# Designing a minibinder for a STAS domain protein

The target is a STAS domain-containing protein from Nitrospirota, and the sequence used here may be just one domain of it.

Target sequence: MLKITTETDPGRTRITLEGKLAGPWVNELARCWQAAAAQSPNSVQVNLASVTFIDEEGKALLMEMYRSGVELVANGCMNRCVIEKIIASVEERKR

Starting binder, 85 residues: SNPSALPSATILIVLSDDPAVKAKLRRLNGAARMSFQVPPDSTEAELKRYTREFLEDRGLSPKDVKSVKVYDPKTGKWRDLNLNN

Modelled complex:
């Protein structure tokens, strides 16, 4: 199960995720992101600090979001490692 | 994505335009529009409780709210939720 909280002001959207980014919840996040990008195309942030598990489809979605300019934040060791791998993968493709 | 997954219902809170509420949001670093997921089979009483708890956790109260709407994934429709009942 994944809890998705969205906070929206003009020009800024903050999405907070809690639980497991897996299975059907990956599609739920993608829909939230599409709505957020339509309202705040240059300022979307996703907070992963309370995420306990991310499946392969969830990792792929986060990578796509990062490539699109979404800021990914976390303060847990496991989620920070996932974010670092996503960033490294995107940076490799830029060279 | 089934068989073990159900789409969530969504509560959408829009805060009041009153200058006092806007000043409060600035101090709390809060947003004028907030949404979160709840179980799709939540009762009316549960939906009100979730909304009040969400507001309280953020230093807000029902009097700061302009509207609350609930998205029902089974019907695909939004409806109003009245916190004052």
């Amino acid at each position: 199960m994944l809890k998705i909280t969205t906070e929206t002001d003009p020009g800024r959207t903050r999405i907070t995720l809690e639980g497991k980014l897996a299975g059907p919840w990956v599609n739920e996040l993608a829909r939230c992101w599409q709505a957020a990008a339509a309202q705040s195309p240059n300022s979307v942030q996703v907070n992963l600090a309370s995420v306990t598990f991310i499946d392969e489809e969830g990792k792929a979605l986060l990578m796509e979001m990062y490539r699109s300019g979404v800021e990914l934040v976390a303060n847990g060791c496991m989620n920070r490692c996932v974010i670092e791998k996503i960033i490294a993968s995107v940076e490799e493709r830029k060279r | 994505s089934n068989p073990s997954a159900l789409p969530s219902a969504t509560i959408l809170i829009v805060l009041s335009d009153d200058p006092a509420v806007k000043a409060k949001l600035r101090r709390l670093n809060g947003a004028a529009r907030m949404s979160f997921q709840v179980p799709p089979d939540s009762t009316e009483a549960e939906l009100k409780r979730y909304t009040r708890e969400f507001l309280e956790d953020r230093g807000l109260s029902p009097k700061d709210v302009k509207s609350v709407k609930v998205y029902d994934p089974k019907t695909g429709k939004w409806r109003d939720l009245n916190l004052n009942n």

The site centers on the target's strand from I4 to D9, with R14 and the helix residues P24 and W25 nearby. The starting binder pairs its second strand with that strand through backbone hydrogen bonds, while its loops reach the surrounding residues.

All structures and outcomes here are computed predictions, not measurements. Each variant is built from and compared with the best design so far, called the template. Changes are always in the binder.

## 1. Positions 33, 36 and 37

Given R to S at position 33, F to I at position 36 and Q to M at position 37, predicted binding drops.

All three sit in the pairing strand. In the template, R33 and Q37 make backbone hydrogen bonds with the target's T8 and I4, and F36 rests against its T5. The variant cannot be placed reliably, so the responsible change is unknown.

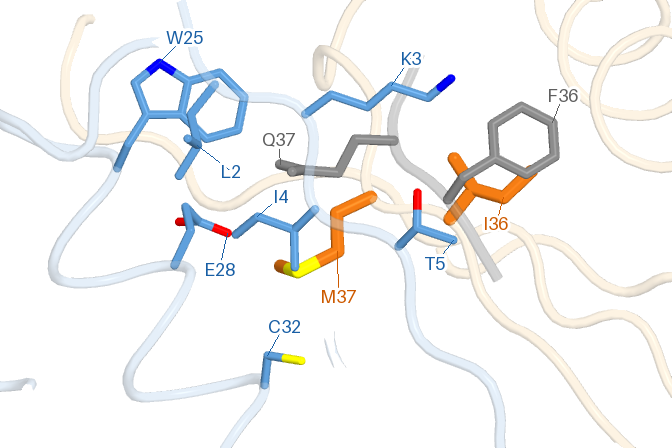
Q to M at position 37 and F to I at position 36 near the target's I4 and T5, with old side chains gray, new ones orange and target residues blue. Each close-up shows one of several predicted models, with close polar atoms joined by dashes; a bond that most other predictions lack is treated as absent in the text.

## 2. Positions 1, 8 and 36

This variant has S to V at position 1, S to W at position 8 and F to D at position 36. Its predicted binding is worse than the template's.

S1 has no lasting contact, S8 lies against the target's W25, and F36 covers its T5. Tryptophan may crowd the loop, or aspartate may be a poor substitute for a hydrophobic ring, but the model gives no dependable arrangement to check.

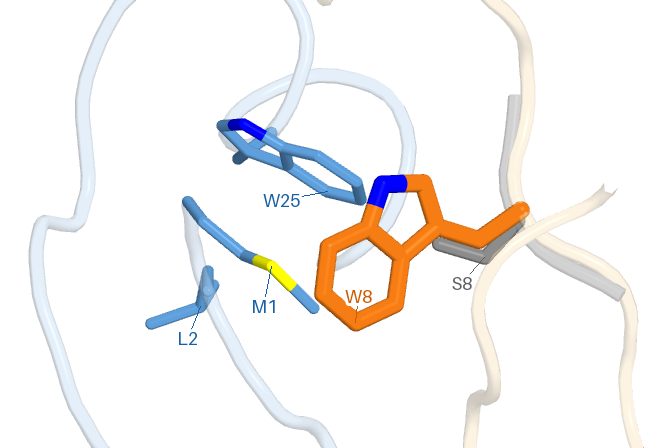
S to W at position 8, overlaid on the template's pose, near the target's M1, L2 and W25.

## 3. Positions 5, 29 and 30

Next come A to V at position 5, N to E at position 29 and G to D at position 30. The prediction: reduced binding.

A5 touches the target's P24, N29 makes a backbone hydrogen bond to its R14, and G30 grazes D9 and R14. The variant's position is uncertain. Two new acids might suit R14, but could also repel the target's E7 and D9.

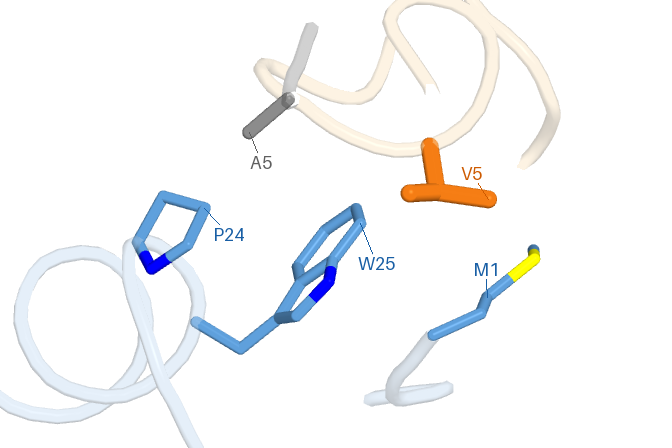
A to V at position 5, overlaid on the template's pose, near the target's P24 and W25.

## 4. Position 31

With A to S at position 31, the binder's hold is predicted to tighten greatly.

This loop alanine lay against the target's E7 and T8. Serine keeps the E7 contact and adds hydrogen bonds to D9 and R14. A small hydroxyl that both donates and accepts hydrogen bonds plausibly suits this gap between an acid and a base. The gain comes despite the binder's A5 losing P24 and its A32 losing a backbone bond to D9. This variant becomes the template.

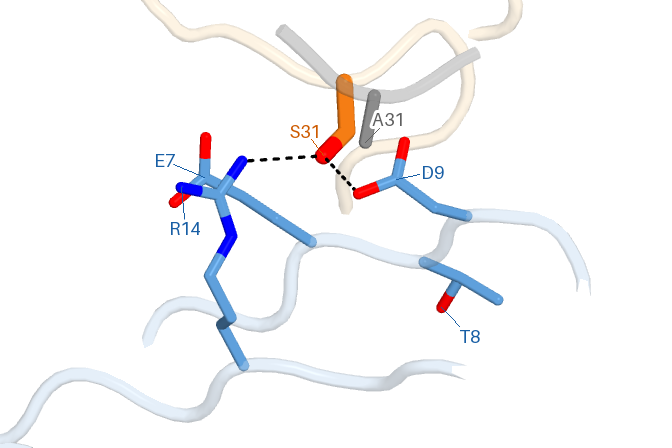
A to S at position 31, among the target's E7, T8, D9 and R14.

## 5. Positions 29, 36 and 58

There is reason to expect that N to D at position 29, F to K at position 36 and R to Y at position 58 together make binding much weaker.

In this template, N29 still bonds to the target's R14, F36 only brushes I4 and T5, and the helix residue R58 sits near the like-charged K3. Removing that repulsion might seem helpful, yet no convincing complex emerges, and the contacts don't say why.

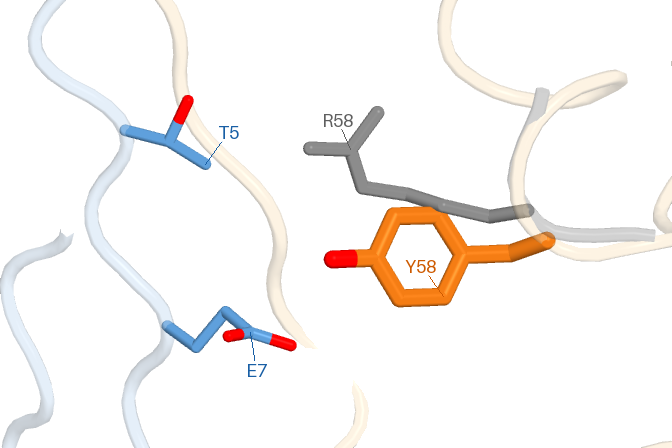
R to Y at position 58, overlaid on the template's pose, near the target's T5 and E7.

## 6. Positions 29, 32 and 33

Given N to Q at position 29, A to Y at position 32 and R to S at position 33, modelled binding falls sharply.

These residues flank S31, with N29 bonded to the target's R14, A32 skimming T8 and D9, and R33 paired with T8. The variant has no reliable placement, perhaps because the changes distort the loop's entry into the strand.

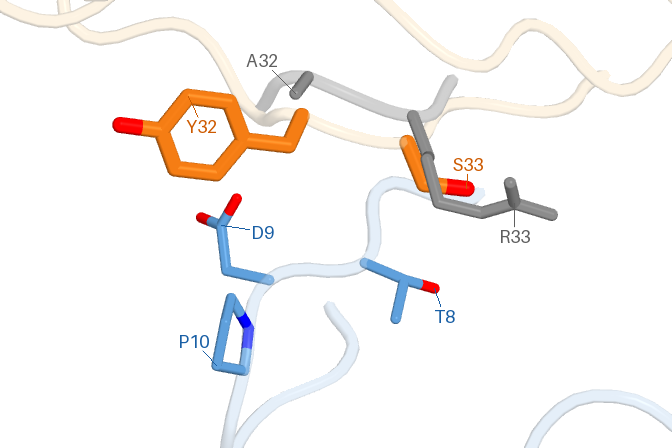
R to S at position 33 and A to Y at position 32, beside the target's T8, D9 and P10.

## 7. Position 33

The variant with R to K at position 33 is predicted to bind worse than the template.

Lysine retains both the positive charge and the backbone pairing with the target's T8, so the contacts don't explain the decline.

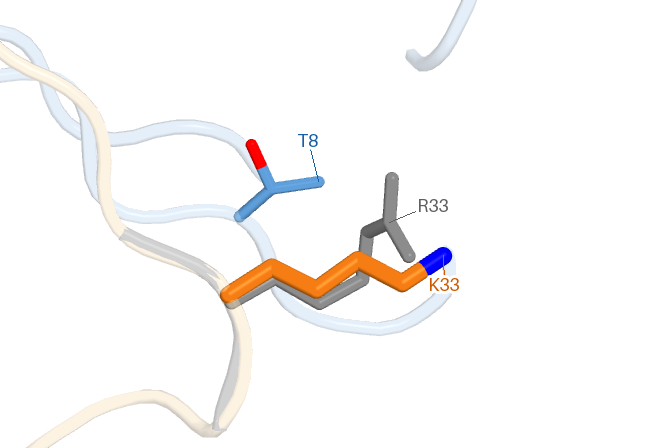
R to K at position 33, beside the target's T8.

## 8. Positions 37, 44 and 82

Here we have Q to V at position 37, E to K at position 44 and N to D at position 82. The prediction: enhanced binding.

By now Q37 only grazes the target's I4, E28 and C32. Valine nestles against I4 and restores the backbone pairing there, as might be expected of a hydrophobic residue that favors strands. Positions 44 and 82 have no lasting target contact before or after, though their contribution can't be excluded. All three changes enter the template.

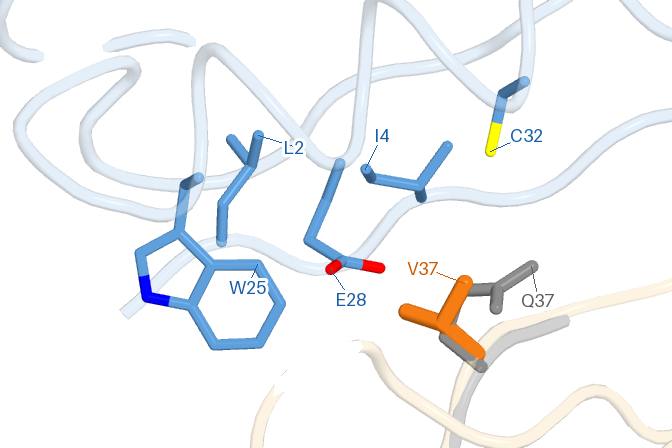
Q to V at position 37, near the target's I4, E28 and C32.

## 9. Position 33

With D in place of R at position 33, the binder's hold is expected to loosen greatly.

Arginine paired with the target's T8, whereas the aspartate variant has no trustworthy placement. Aspartate is a poor strand former and brings negative charge toward the target's E7 and D9, either of which could matter.

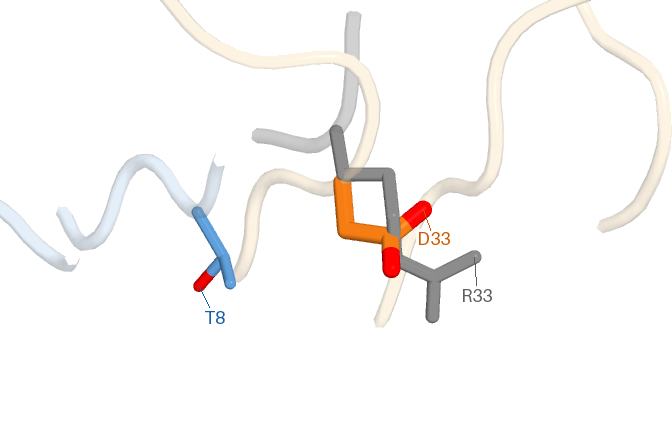
R to D at position 33, beside the target's T8.

## 10. Position 31

There is reason to expect that S to E at position 31 makes binding much weaker.

Serine touched the target's E7 and hydrogen bonded to D9 and R14. With glutamate, the model cannot settle on a complex. The longer, acidic side chain probably fits badly between E7 and D9, even with R14 nearby.

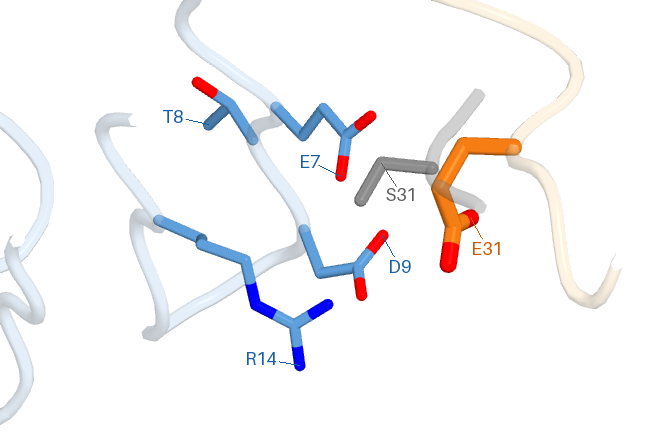
S to E at position 31, among the target's E7, D9 and R14.

## 11. Positions 29 and 58

Given N to K at position 29 and R to N at position 58, predicted binding drops steeply.

N29 held the target's R14 through a backbone bond, while R58 only brushed T5. The new arrangement is uncertain. Every replacement of N29 so far has fared worse, whatever its charge, hinting that asparagine supports the loop's shape, but each came with other changes.

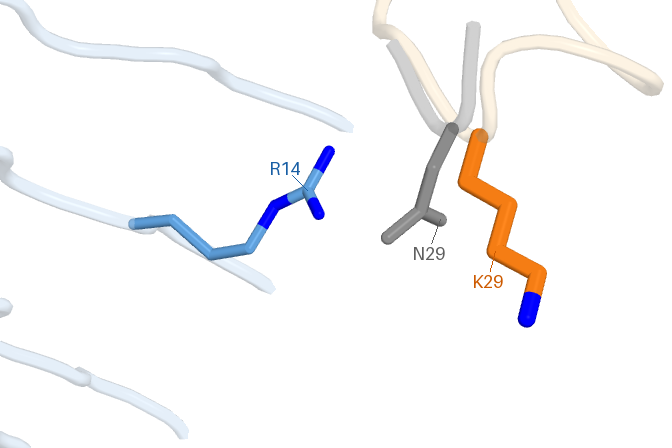
N to K at position 29, near the target's R14.

## 12. Positions 4 and 63

This variant carries S to H at position 4 and K to S at position 63. Its modelled binding is better than the template's.

Neither loop position had a lasting contact. Histidine now lies against the target's M1 and W25, while S63 still has no steady partner. A ring reaching the tryptophan is the likelier explanation, though it isn't tested alone. Both changes carry forward.

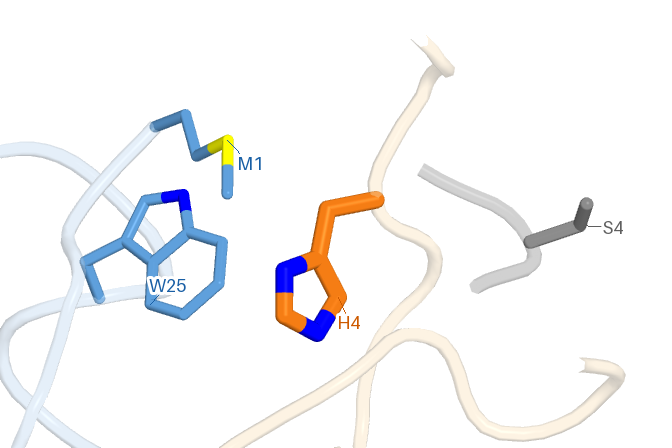
S to H at position 4, with the old binder overlaid on the new pose, near the target's M1 and W25.

## 13. Position 6

Now consider L to P at position 6. The prediction: reduced binding.

Leucine sat against P24, W25 and E28 on the target's helix, while proline merely skims E28. The shorter, rigid residue apparently leaves this largely hydrophobic patch uncovered.

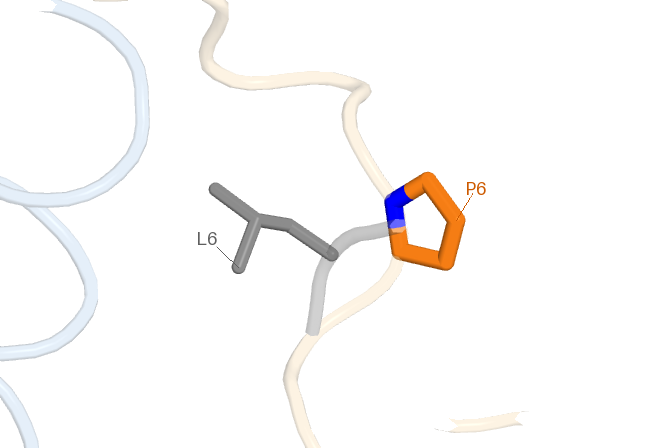
L to P at position 6, with the old binder overlaid on the new pose and no target residue close enough to draw.

## 14. Positions 4, 7 and 33

With H to I at position 4, P to E at position 7 and R to Q at position 33, the predicted hold loosens greatly.

H4 contacted the target's M1 and W25, P7 grazed E28 and R31, and R33 paired with T8. The variant cannot be placed with any certainty. Losing the ring, the proline's rigidity or the positive charge could each contribute.

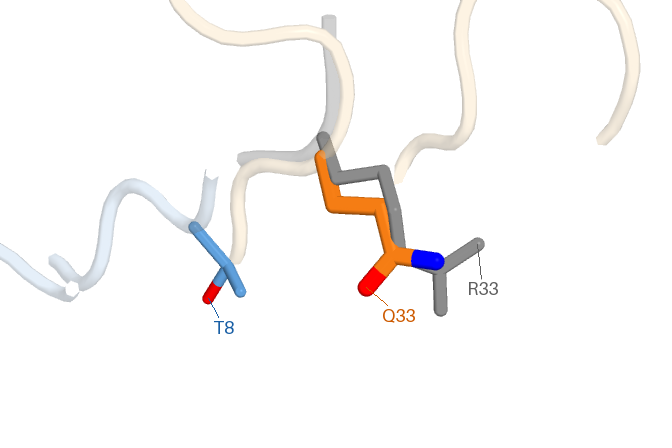
R to Q at position 33, beside the target's T8.

## 15. Positions 4 and 34

There is reason to expect that H to L at position 4 with M to Y at position 34 makes binding much weaker.

H4 again leaves the target's M1 and W25, and a bulky ring replaces a strand methionine that lightly touched T6 and E7. No dependable complex results. Hydrophobicity alone may not be enough at position 4, or tyrosine may obstruct the strand pairing.

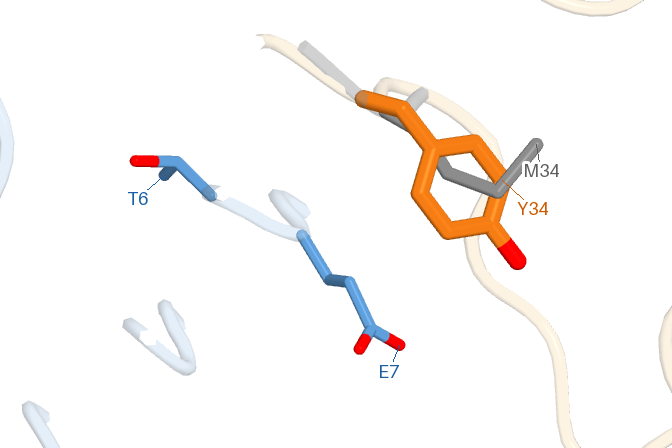
M to Y at position 34, beside the target's T6 and E7.

## 16. Positions 6, 30 and 37

Given L to F at position 6, G to Y at position 30 and V to Q at position 37, predicted binding rises.

Phenylalanine covers the same target residues as leucine, P24, W25 and E28, perhaps more fully. Y30, like the glycine before it, makes only glancing contact near E7 and R14. Q37 gives up valine's backbone pairing with I4 but rests against both I4 and C32. Meanwhile, the binder's S31 gains a backbone bond to E7, and its M34 settles against that same residue. No single change can claim the credit, and all three join the template.

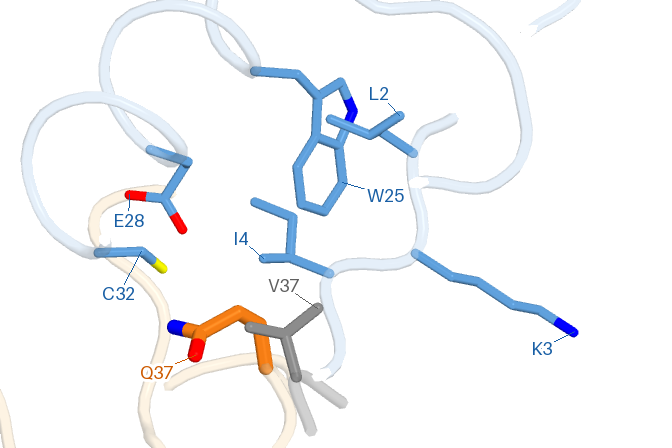
V to Q at position 37, near the target's I4, E28 and C32.

## 17. Position 33

R to K at position 33 returns on this newer template. Its predicted binding is about equivalent, so the template stays.

Backbone pairing with the target's T8 again survives. The contacts don't reveal why lysine is tolerated now when it cost something earlier.

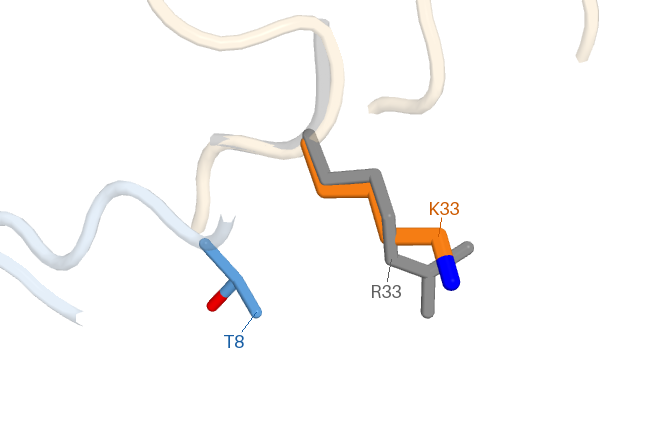
R to K at position 33, next to the target's T8.

## What this target wants

The best design is variant 16, with a confidently modelled interface and far better predicted binding than the start. It carries H4, F6, Y30, S31, K44, S63 and D82, with position 37 back to glutamine.

Final sequence: SNPHAFPSATILIVLSDDPAVKAKLRRLNYSARMSFQVPPDSTKAELKRYTREFLEDRGLSPSDVKSVKVYDPKTGKWRDLDLNN

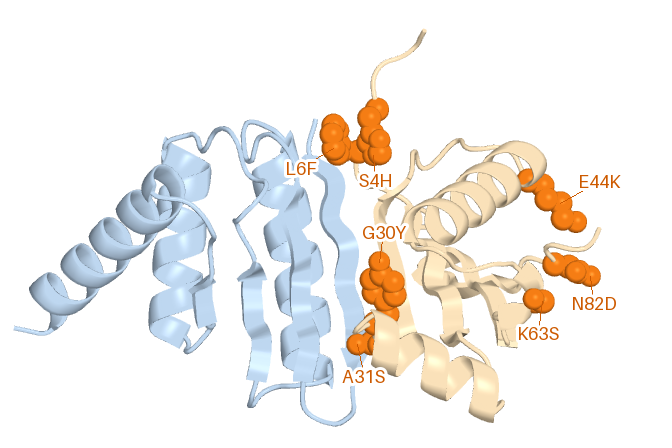
The final complex, with the target pale blue, the binder pale orange and side chains that differ from the start as orange spheres.

The predictions favor a binder that extends the target's sheet, with backbone bonds from binder positions 33 and 35 to the target's T8 and T6. Position 33 does best with arginine, though lysine can match it. Alongside, the binder's M34 lies against E7 and its F54 against T5. Both valine and glutamine can cover the target's I4 from position 37.

The clearest preference is for serine at binder position 31, small and polar among the target's E7, D9 and R14. Keeping N29, whose backbone also holds R14, looks prudent.

At the target's helix, the predictions favor a large hydrophobic side chain at binder position 6, leucine or phenylalanine, over P24 and W25. Histidine at position 4 adds contact with W25, and the binder's S8 hydrogen bonds to E28.

They disfavor acidic residues at binder positions 31 and 33 and proline at position 6. Replacing H4 with an aliphatic residue or replacing F36 also looks risky, although those changes were only tried in combination.